# Editing a nanobody against lamprey VLRA

The binder covers a patch of loops on VLRA, a variable lymphocyte receptor of the sea lamprey, Petromyzon marinus. This surface mixes polar side chains and exposed backbone with aromatic and aliphatic groups. The binder is a 125-residue nanobody, which meets it through its CDR loops.

Target sequence: TALLGNDNVYELNLDYNQLQTLSAGVFDDLTELGTLYLNINQLKSLPSGVFDSLTKLTILQLDYNQLQSVPNGAFNALTKLETITLNVNVWDSVPHGAFDSLGKLETITLNTNNWDCSSCHILYPSDY

Starting nanobody: QVQLVESGGGSVQAGGSLRLSCAASGTTFDDYLIGWFRQAPGKEREGVAALLAKVDTTYYADSVKGRFTVSLDNAKNTVYLQMNSLKPEDTALYYCAAKDPRKSYGMGASDFDYWGQGTQVTVSA

Structure prediction before any mutation:
Amino acid sequence: TALLGNDNVYELNLDYNQLQTLSAGVFDDLTELGTLYLNINQLKSLPSGVFDSLTKLTILQLDYNQLQSVPNGAFNALTKLETITLNVNVWDSVPHGAFDSLGKLETITLNTNNWDCSSCHILYPSDY
Amino acid sequence: QVQLVESGGGSVQAGGSLRLSCAASGTTFDDYLIGWFRQAPGKEREGVAALLAKVDTTYYADSVKGRFTVSLDNAKNTVYLQMNSLKPEDTALYYCAAKDPRKSYGMGASDFDYWGQGTQVTVSA
């Protein structure tokens, strides 16, 4: 038995780790996680369903990676999500409706031109 | 105090090459996003290339992809911009800049905290 209380897995910080991939299911046991930092890595893709167990997540950071797209429904389970950062990637497209189910979402950072400071917007849900 | 000093600018004929250097003091580049910007007369400052040193990730403006390469020498705490196949439209004052990527979300000029004084690159036809 791990010496884990509920507060041992509230936040997982994997930023600055040169991660190139994620194993599908790597987060499946972290059902109490509120904050996940994956920013500042080398991720090129996300496994389908990789976030599906994180139903309490309020903050997801994926900025400063190499993502071109996300799987269909990648964020659908994150119904408590308040902040997602997707800026500074190499986006070809973001699936239509990727954030439609996220009723508590307050902050989305997404740009298609990484160099435009005025496009370093915080995209609020009403602007998506 | 973080200070950035550029060098290596000069005049070159079209098709030539130059390598710019940006040496830092007062910090290391390891936790920083290091950017190269340029400003031609009468134009706004534009981003050219950037390096996120800790994860060895580079970014390039479309106008320079395939011609410019950014790299880091950690031992010398110096970032380089190798500029190949230079064109007259590359003529500009080139700046090195640095930011903590955790403080803001973008790579625009206004997102950078520390700036060098600039080094001139002139490309003649």

All structures and binding effects described here are computed, not measured. Numbering runs sequentially along each chain, without an antibody numbering scheme, and residues belong to the binder unless assigned to the target. Each variant is built from and compared with the incumbent, the best design so far.

## A50M

For this binder, A50M in CDR2 is predicted to hinder binding. A50 packs against target W115, whereas the methionine variant has no reliable modelled pose. The space beside the tryptophan probably suits a methyl group better than a long side chain. Alanine stays.

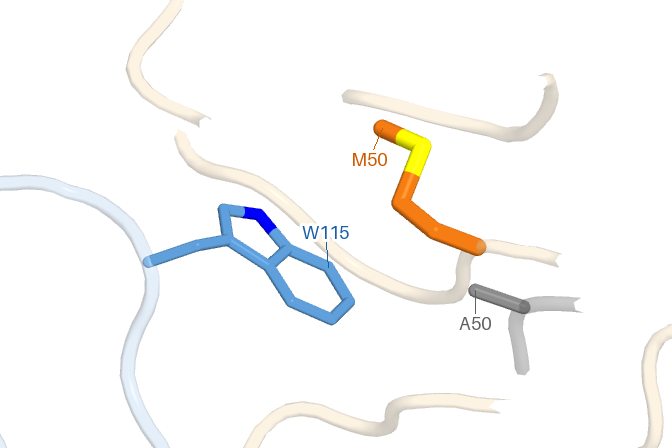
A50M beside target W115, with the old side chain in gray, the new one in orange and the target in blue. The close-ups each come from a single predicted structure, whose polar contacts are dashed; some don't hold up in repeat predictions, and the text doesn't count them.

## D31S

Our calculations indicate that D31S in CDR1 is roughly neutral toward complex formation. Aspartate and serine both hydrogen-bond to target Y16 through their backbone, which may explain why the side chain matters little. The incumbent keeps D31.

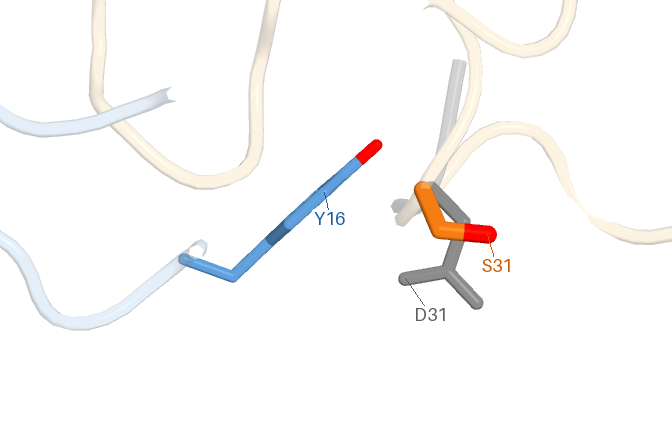
D31S with target Y16.

## D31N

The predicted interaction with the target is essentially unaffected by D31N. The backbone bond to target Y16 persists, and M107 gains a backbone bond to target N114 without evident benefit. The negative charge at 31 appears dispensable, but the edit is not adopted.

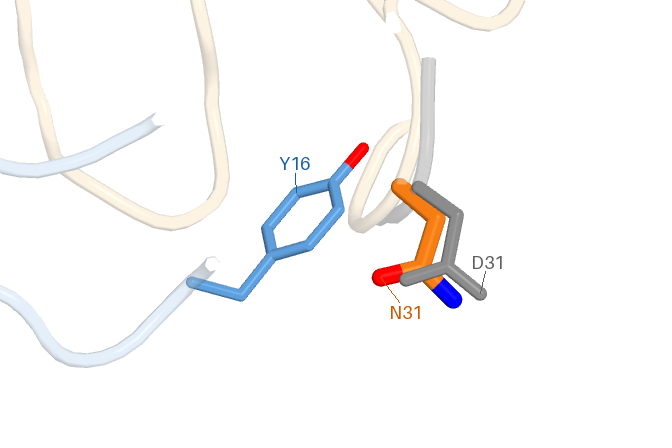
D31N with target Y16.

## K54R and T57N

Together, the CDR2 edits K54R and T57N are predicted to help binding. R54 does what lysine did, packing on target Y16 and making a backbone hydrogen bond to target Q18. T57 only grazes the target, but N57 hydrogen-bonds to the backbone of target N41 and Y64 and rests against target Q66. Y59 also gains a bond to the backbone of target N65.

An amide can both donate and accept hydrogen bonds, so asparagine suits exposed backbone. Neither edit is tested alone, however, and the gain belongs to the pair. This variant becomes the incumbent.

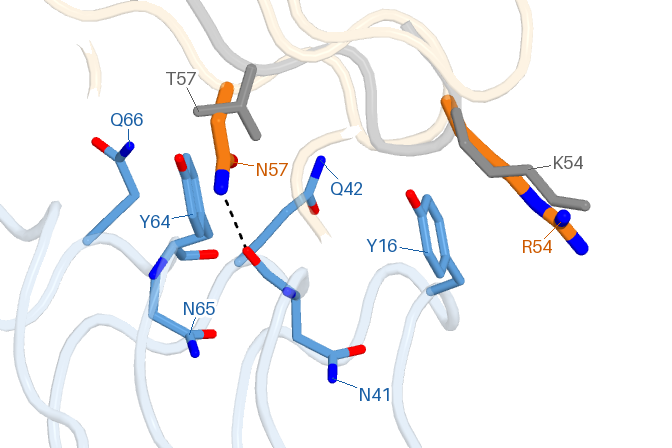
K54R and T57N with target Y16, N41, Q42, Y64, N65 and Q66.

## G108S

The calculations find G108S in CDR3 about neutral toward complex formation. Glycine lies at the fringe of target N114 and W115, while serine packs on target C117. A small side chain seems to fit without adding much, and G108 remains.

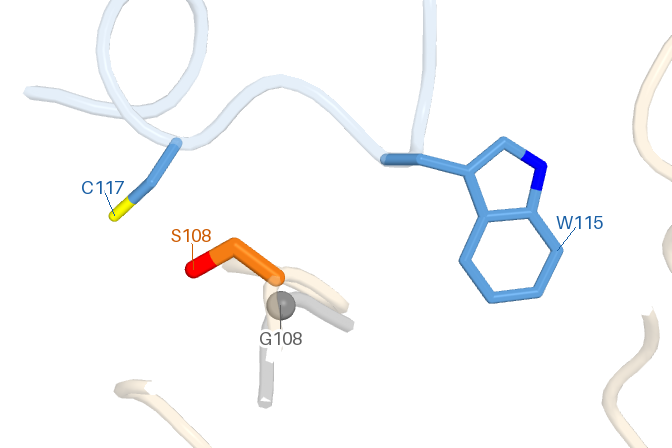
G108S with target W115 and C117.

## R54M and N57Y

The predicted interaction suffers severely in the R54M, N57Y variant. No dependable pose emerges to replace the contacts of R54 with target Y16 and Q18, or of N57 with the target backbone. Methionine removes a charge and tyrosine puts a bulky ring in place of a compact amide. Either could be responsible, and both are discarded.

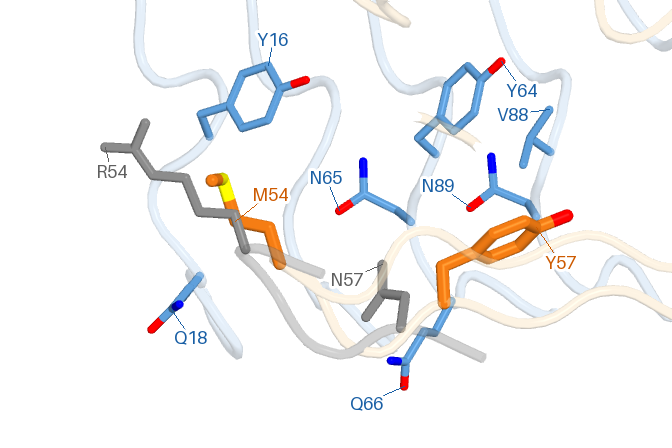
R54M and N57Y with target Y16, Q18, Y64, N65 and Q66.

## Y59H

For this binder, Y59H in CDR2 is expected to hinder binding. Y59 packs on target V88 and hydrogen-bonds to the backbone of target N65, but the histidine variant cannot be placed with confidence. Its shorter ring may be unable to serve both roles. Tyrosine stays.

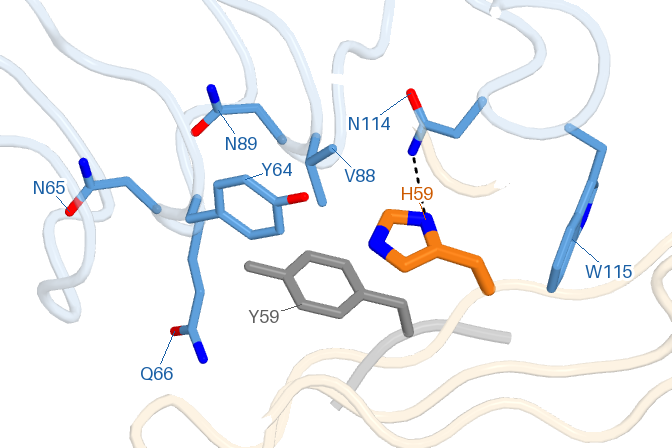
Y59H amid target residues including N65, V88 and N89.

## L33V and N57Q

Our calculations indicate that L33V with N57Q strongly disfavors complex formation, leaving no trustworthy pose. In the incumbent, L33 of CDR1 packs on target Y64, whose backbone also bonds to N57. Valine might fall short of the ring, or the longer glutamine might misplace its amide. The effects cannot be separated, and neither edit is kept.

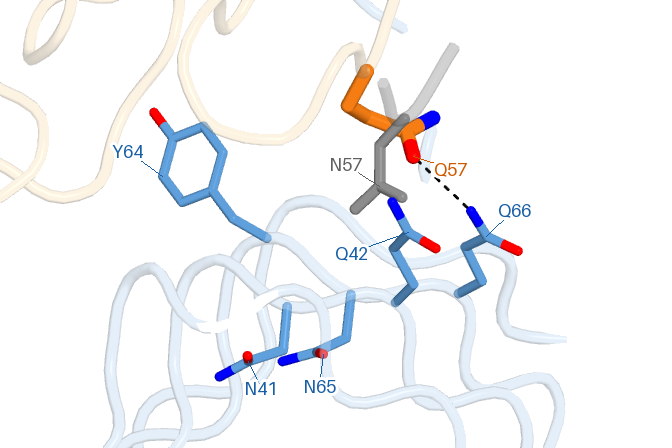
N57Q, from the paired variant, with target N41, Q42, Y64, N65 and Q66.

## L52F

The modelled interaction suffers greatly with L52F in CDR2. Leucine packs against target I40 and Y64, while the phenylalanine variant finds no convincing pose. Both residues are hydrophobic, so the likelier problem is the size and shape of the ring. The edit is dropped.

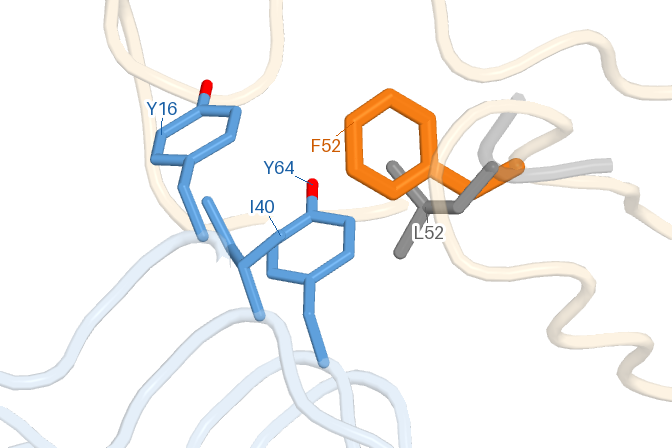
L52F with target Y16, I40 and Y64.

## Y59N and M107I

Y59N combined with M107I is predicted to hinder binding severely, and the pose becomes uncertain. Asparagine lacks the ring that Y59 sets against target V88. In CDR3, branched isoleucine replaces a flexible methionine that lies against target V88, N114 and W115. Either change could disturb this shared packing, and the incumbent stands.

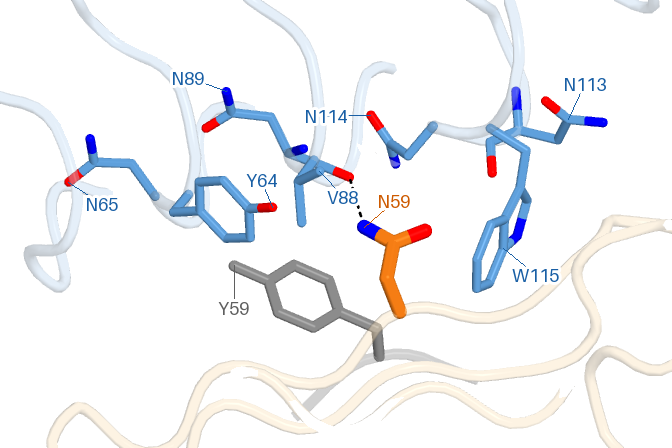
Y59N, from the paired variant, amid target residues including N65, V88 and W115.

## Y59D

By calculation, Y59D strongly disfavors complex formation, again without a reliable pose. Aspartate would bring a charge near nonpolar target V88 and probably cannot reach the backbone of target N65. All the replacements tried here suggest that tyrosine's length and ring matter, and Y59 is retained.

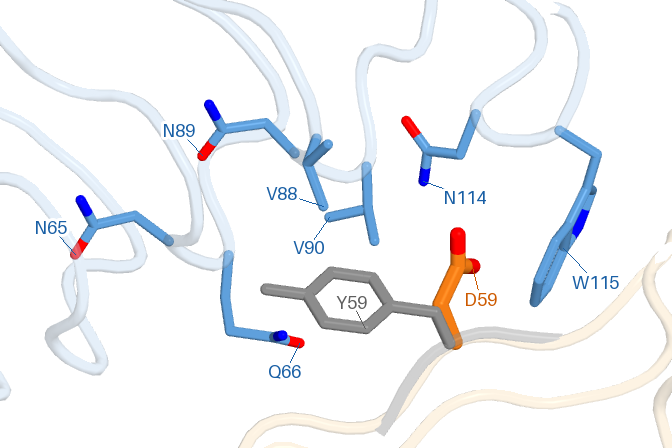
Y59D laid onto the earlier design's pose, with target residues including N65, V88 and V90.

## S104D

The predicted interaction is largely unaffected by S104D in CDR3. Either side chain makes only glancing contact with target Y64. The hydrogen bond from K99 to target Y64 disappears at no apparent cost, suggesting that it contributes little. S104 stays.

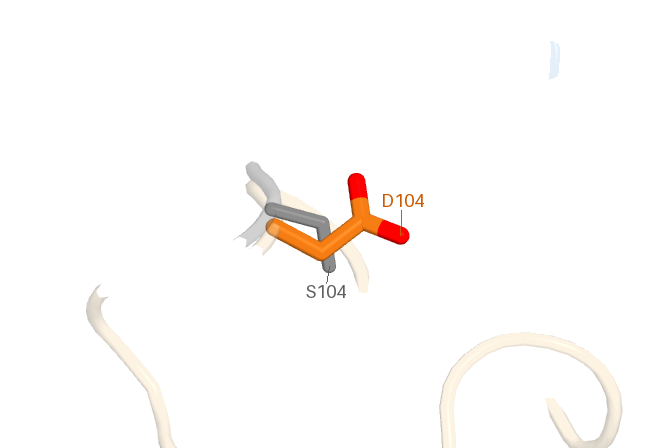
S104D, with no target residue close enough to be drawn.

## D31N on the R54, N57 background

For this incumbent too, D31N is predicted to be binding-neutral. This time the backbone bond to target Y16 is lost and N31 merely brushes that residue, so even the bond seems of minor importance. D31 is kept.

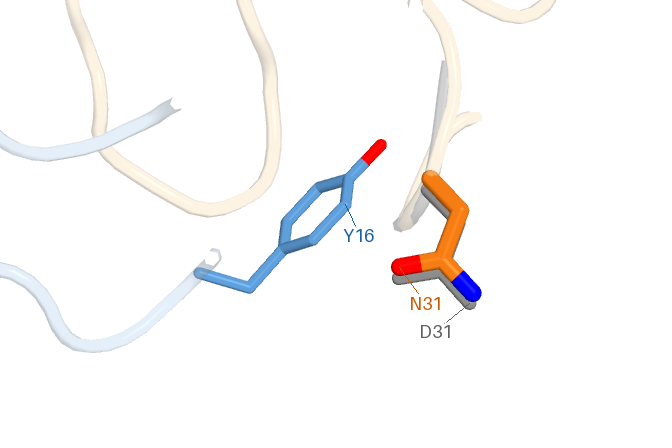
D31N with target Y16, on the R54, N57 background.

## K99L

Our calculations indicate that K99L in CDR3 favors complex formation. Lysine hydrogen-bonds to target Y64, whereas leucine scarcely reaches it, and S104 now bonds to that tyrosine through its backbone. Removing a charge that is costly to shield from water may help, or the loop may simply settle better. L99 joins the incumbent.

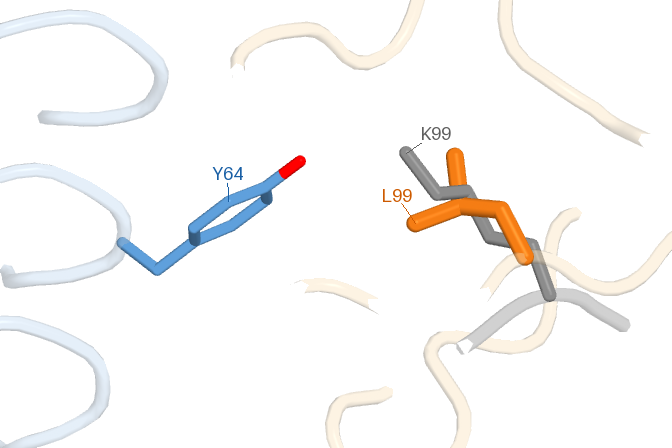
K99L with target Y64.

## M107W

The predicted interaction suffers heavily in the M107W variant, which has no credible pose. Methionine can bend to fit among target V88, N114 and W115, where a large, rigid indole probably cannot. M107 remains.

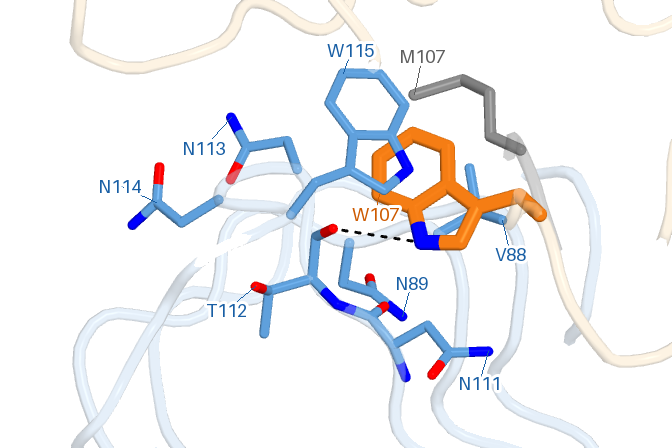
M107W amid target residues including V88, N114 and W115.

## L52V

For this binder, L52V is predicted to help binding. Valine gives up leucine's packing on target I40 and Y64 and only skims target Y16 and I40. Elsewhere, M107 gains a backbone bond to target N114, and Y105 stops packing on target T85.

These contacts do not readily explain the gain. Taken with L52F, it suggests a crowded position where a smaller side chain lets the loops seat better. V52 is carried forward.

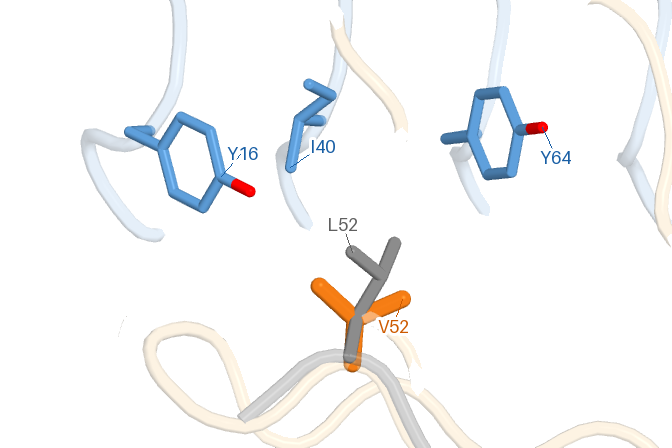
L52V with target Y16, I40 and Y64.

## Y105S

The calculations indicate that Y105S in CDR3 favors complex formation. Serine preserves the backbone hydrogen bond to target N87 but loses tyrosine's packing on target T109. G108 now bonds backbone to backbone with target D116, D111 bonds to the backbone of target S118, and Y59 packs on target N89. The bond between M107 and target N114 is lost.

Removing the ring plausibly lets CDR3 move closer to the target segment from D116 to S118. This variant becomes the incumbent.

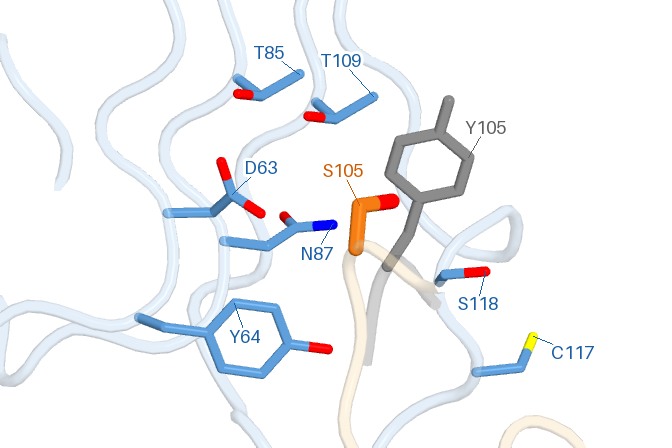
Y105S amid target residues including N87, T109 and S118.

## G108R

The modelled interaction suffers greatly with G108R. Arginine packs on target D116 and C117, but the backbone bond to target D116 goes, as do the bonds from D111 to target S118. V55 loses its packing on target Y16, while P101 gains some. Serine was tolerated here on an earlier background, so arginine's bulk probably pushes the loop away despite the nearby negative charge. Glycine stays.

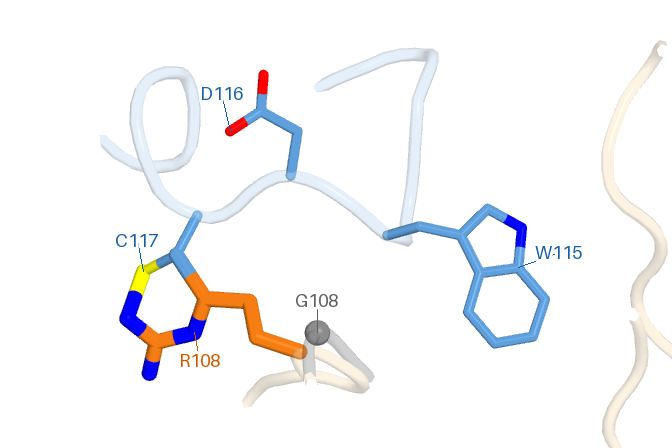
G108R with target W115, D116 and C117.

## The resulting design

The best design carries L52V, K54R, T57N, K99L and Y105S. It is predicted to bind far better than the starting nanobody, although its modelled interface is only moderately confident.

Final sequence: QVQLVESGGGSVQAGGSLRLSCAASGTTFDDYLIGWFRQAPGKEREGVAALVARVDNTYYADSVKGRFTVSLDNAKNTVYLQMNSLKPEDTALYYCAALDPRKSSGMGASDFDYWGQGTQVTVSA

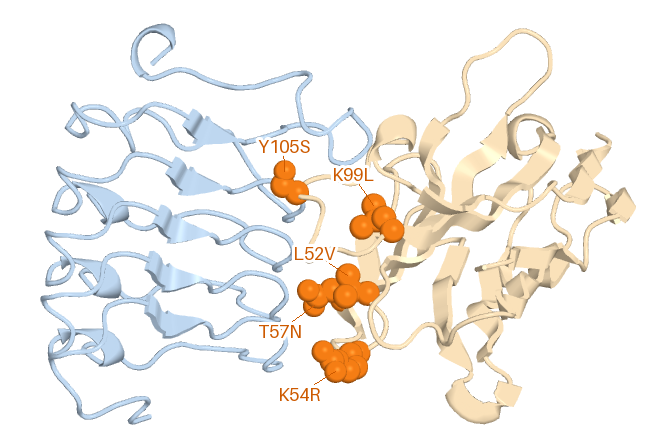
The final complex, with the target in pale blue, the binder in pale orange and side chains that differ from the start as orange spheres.

## What this target wants from a binder

The predictions favor close packing around target Y16, I40 and Y64, supplied by L33, R54, V55 and P101, with R102 forming a salt bridge to target D15. Beside this patch, they favor hydrogen bonds to exposed target backbone from an asparagine at 57, introduced together with R54, and a tyrosine at 59, whose ring also covers target V88 to V90. Target W115 is best met, among the residues tried, by a small alanine at 50 and a flexible methionine at 107, with framework F37 alongside.

In CDR3, the predictions favor leucine over lysine at 99 and small residues at 105 and 108. The loop's backbone then bonds to target Y64, N87 and D116, while D111 reaches target S118. Positions 31 and 104 tolerate the small polar replacements tried, and position 52 prefers a compact valine.

The predictions argue against large side chains at 50, 52 and 108, tryptophan at 107 and shorter polar residues at 59. They also warn against replacing N57, though only in paired edits. On this surface, leaving room for the loops to approach appears as valuable as adding side-chain contact.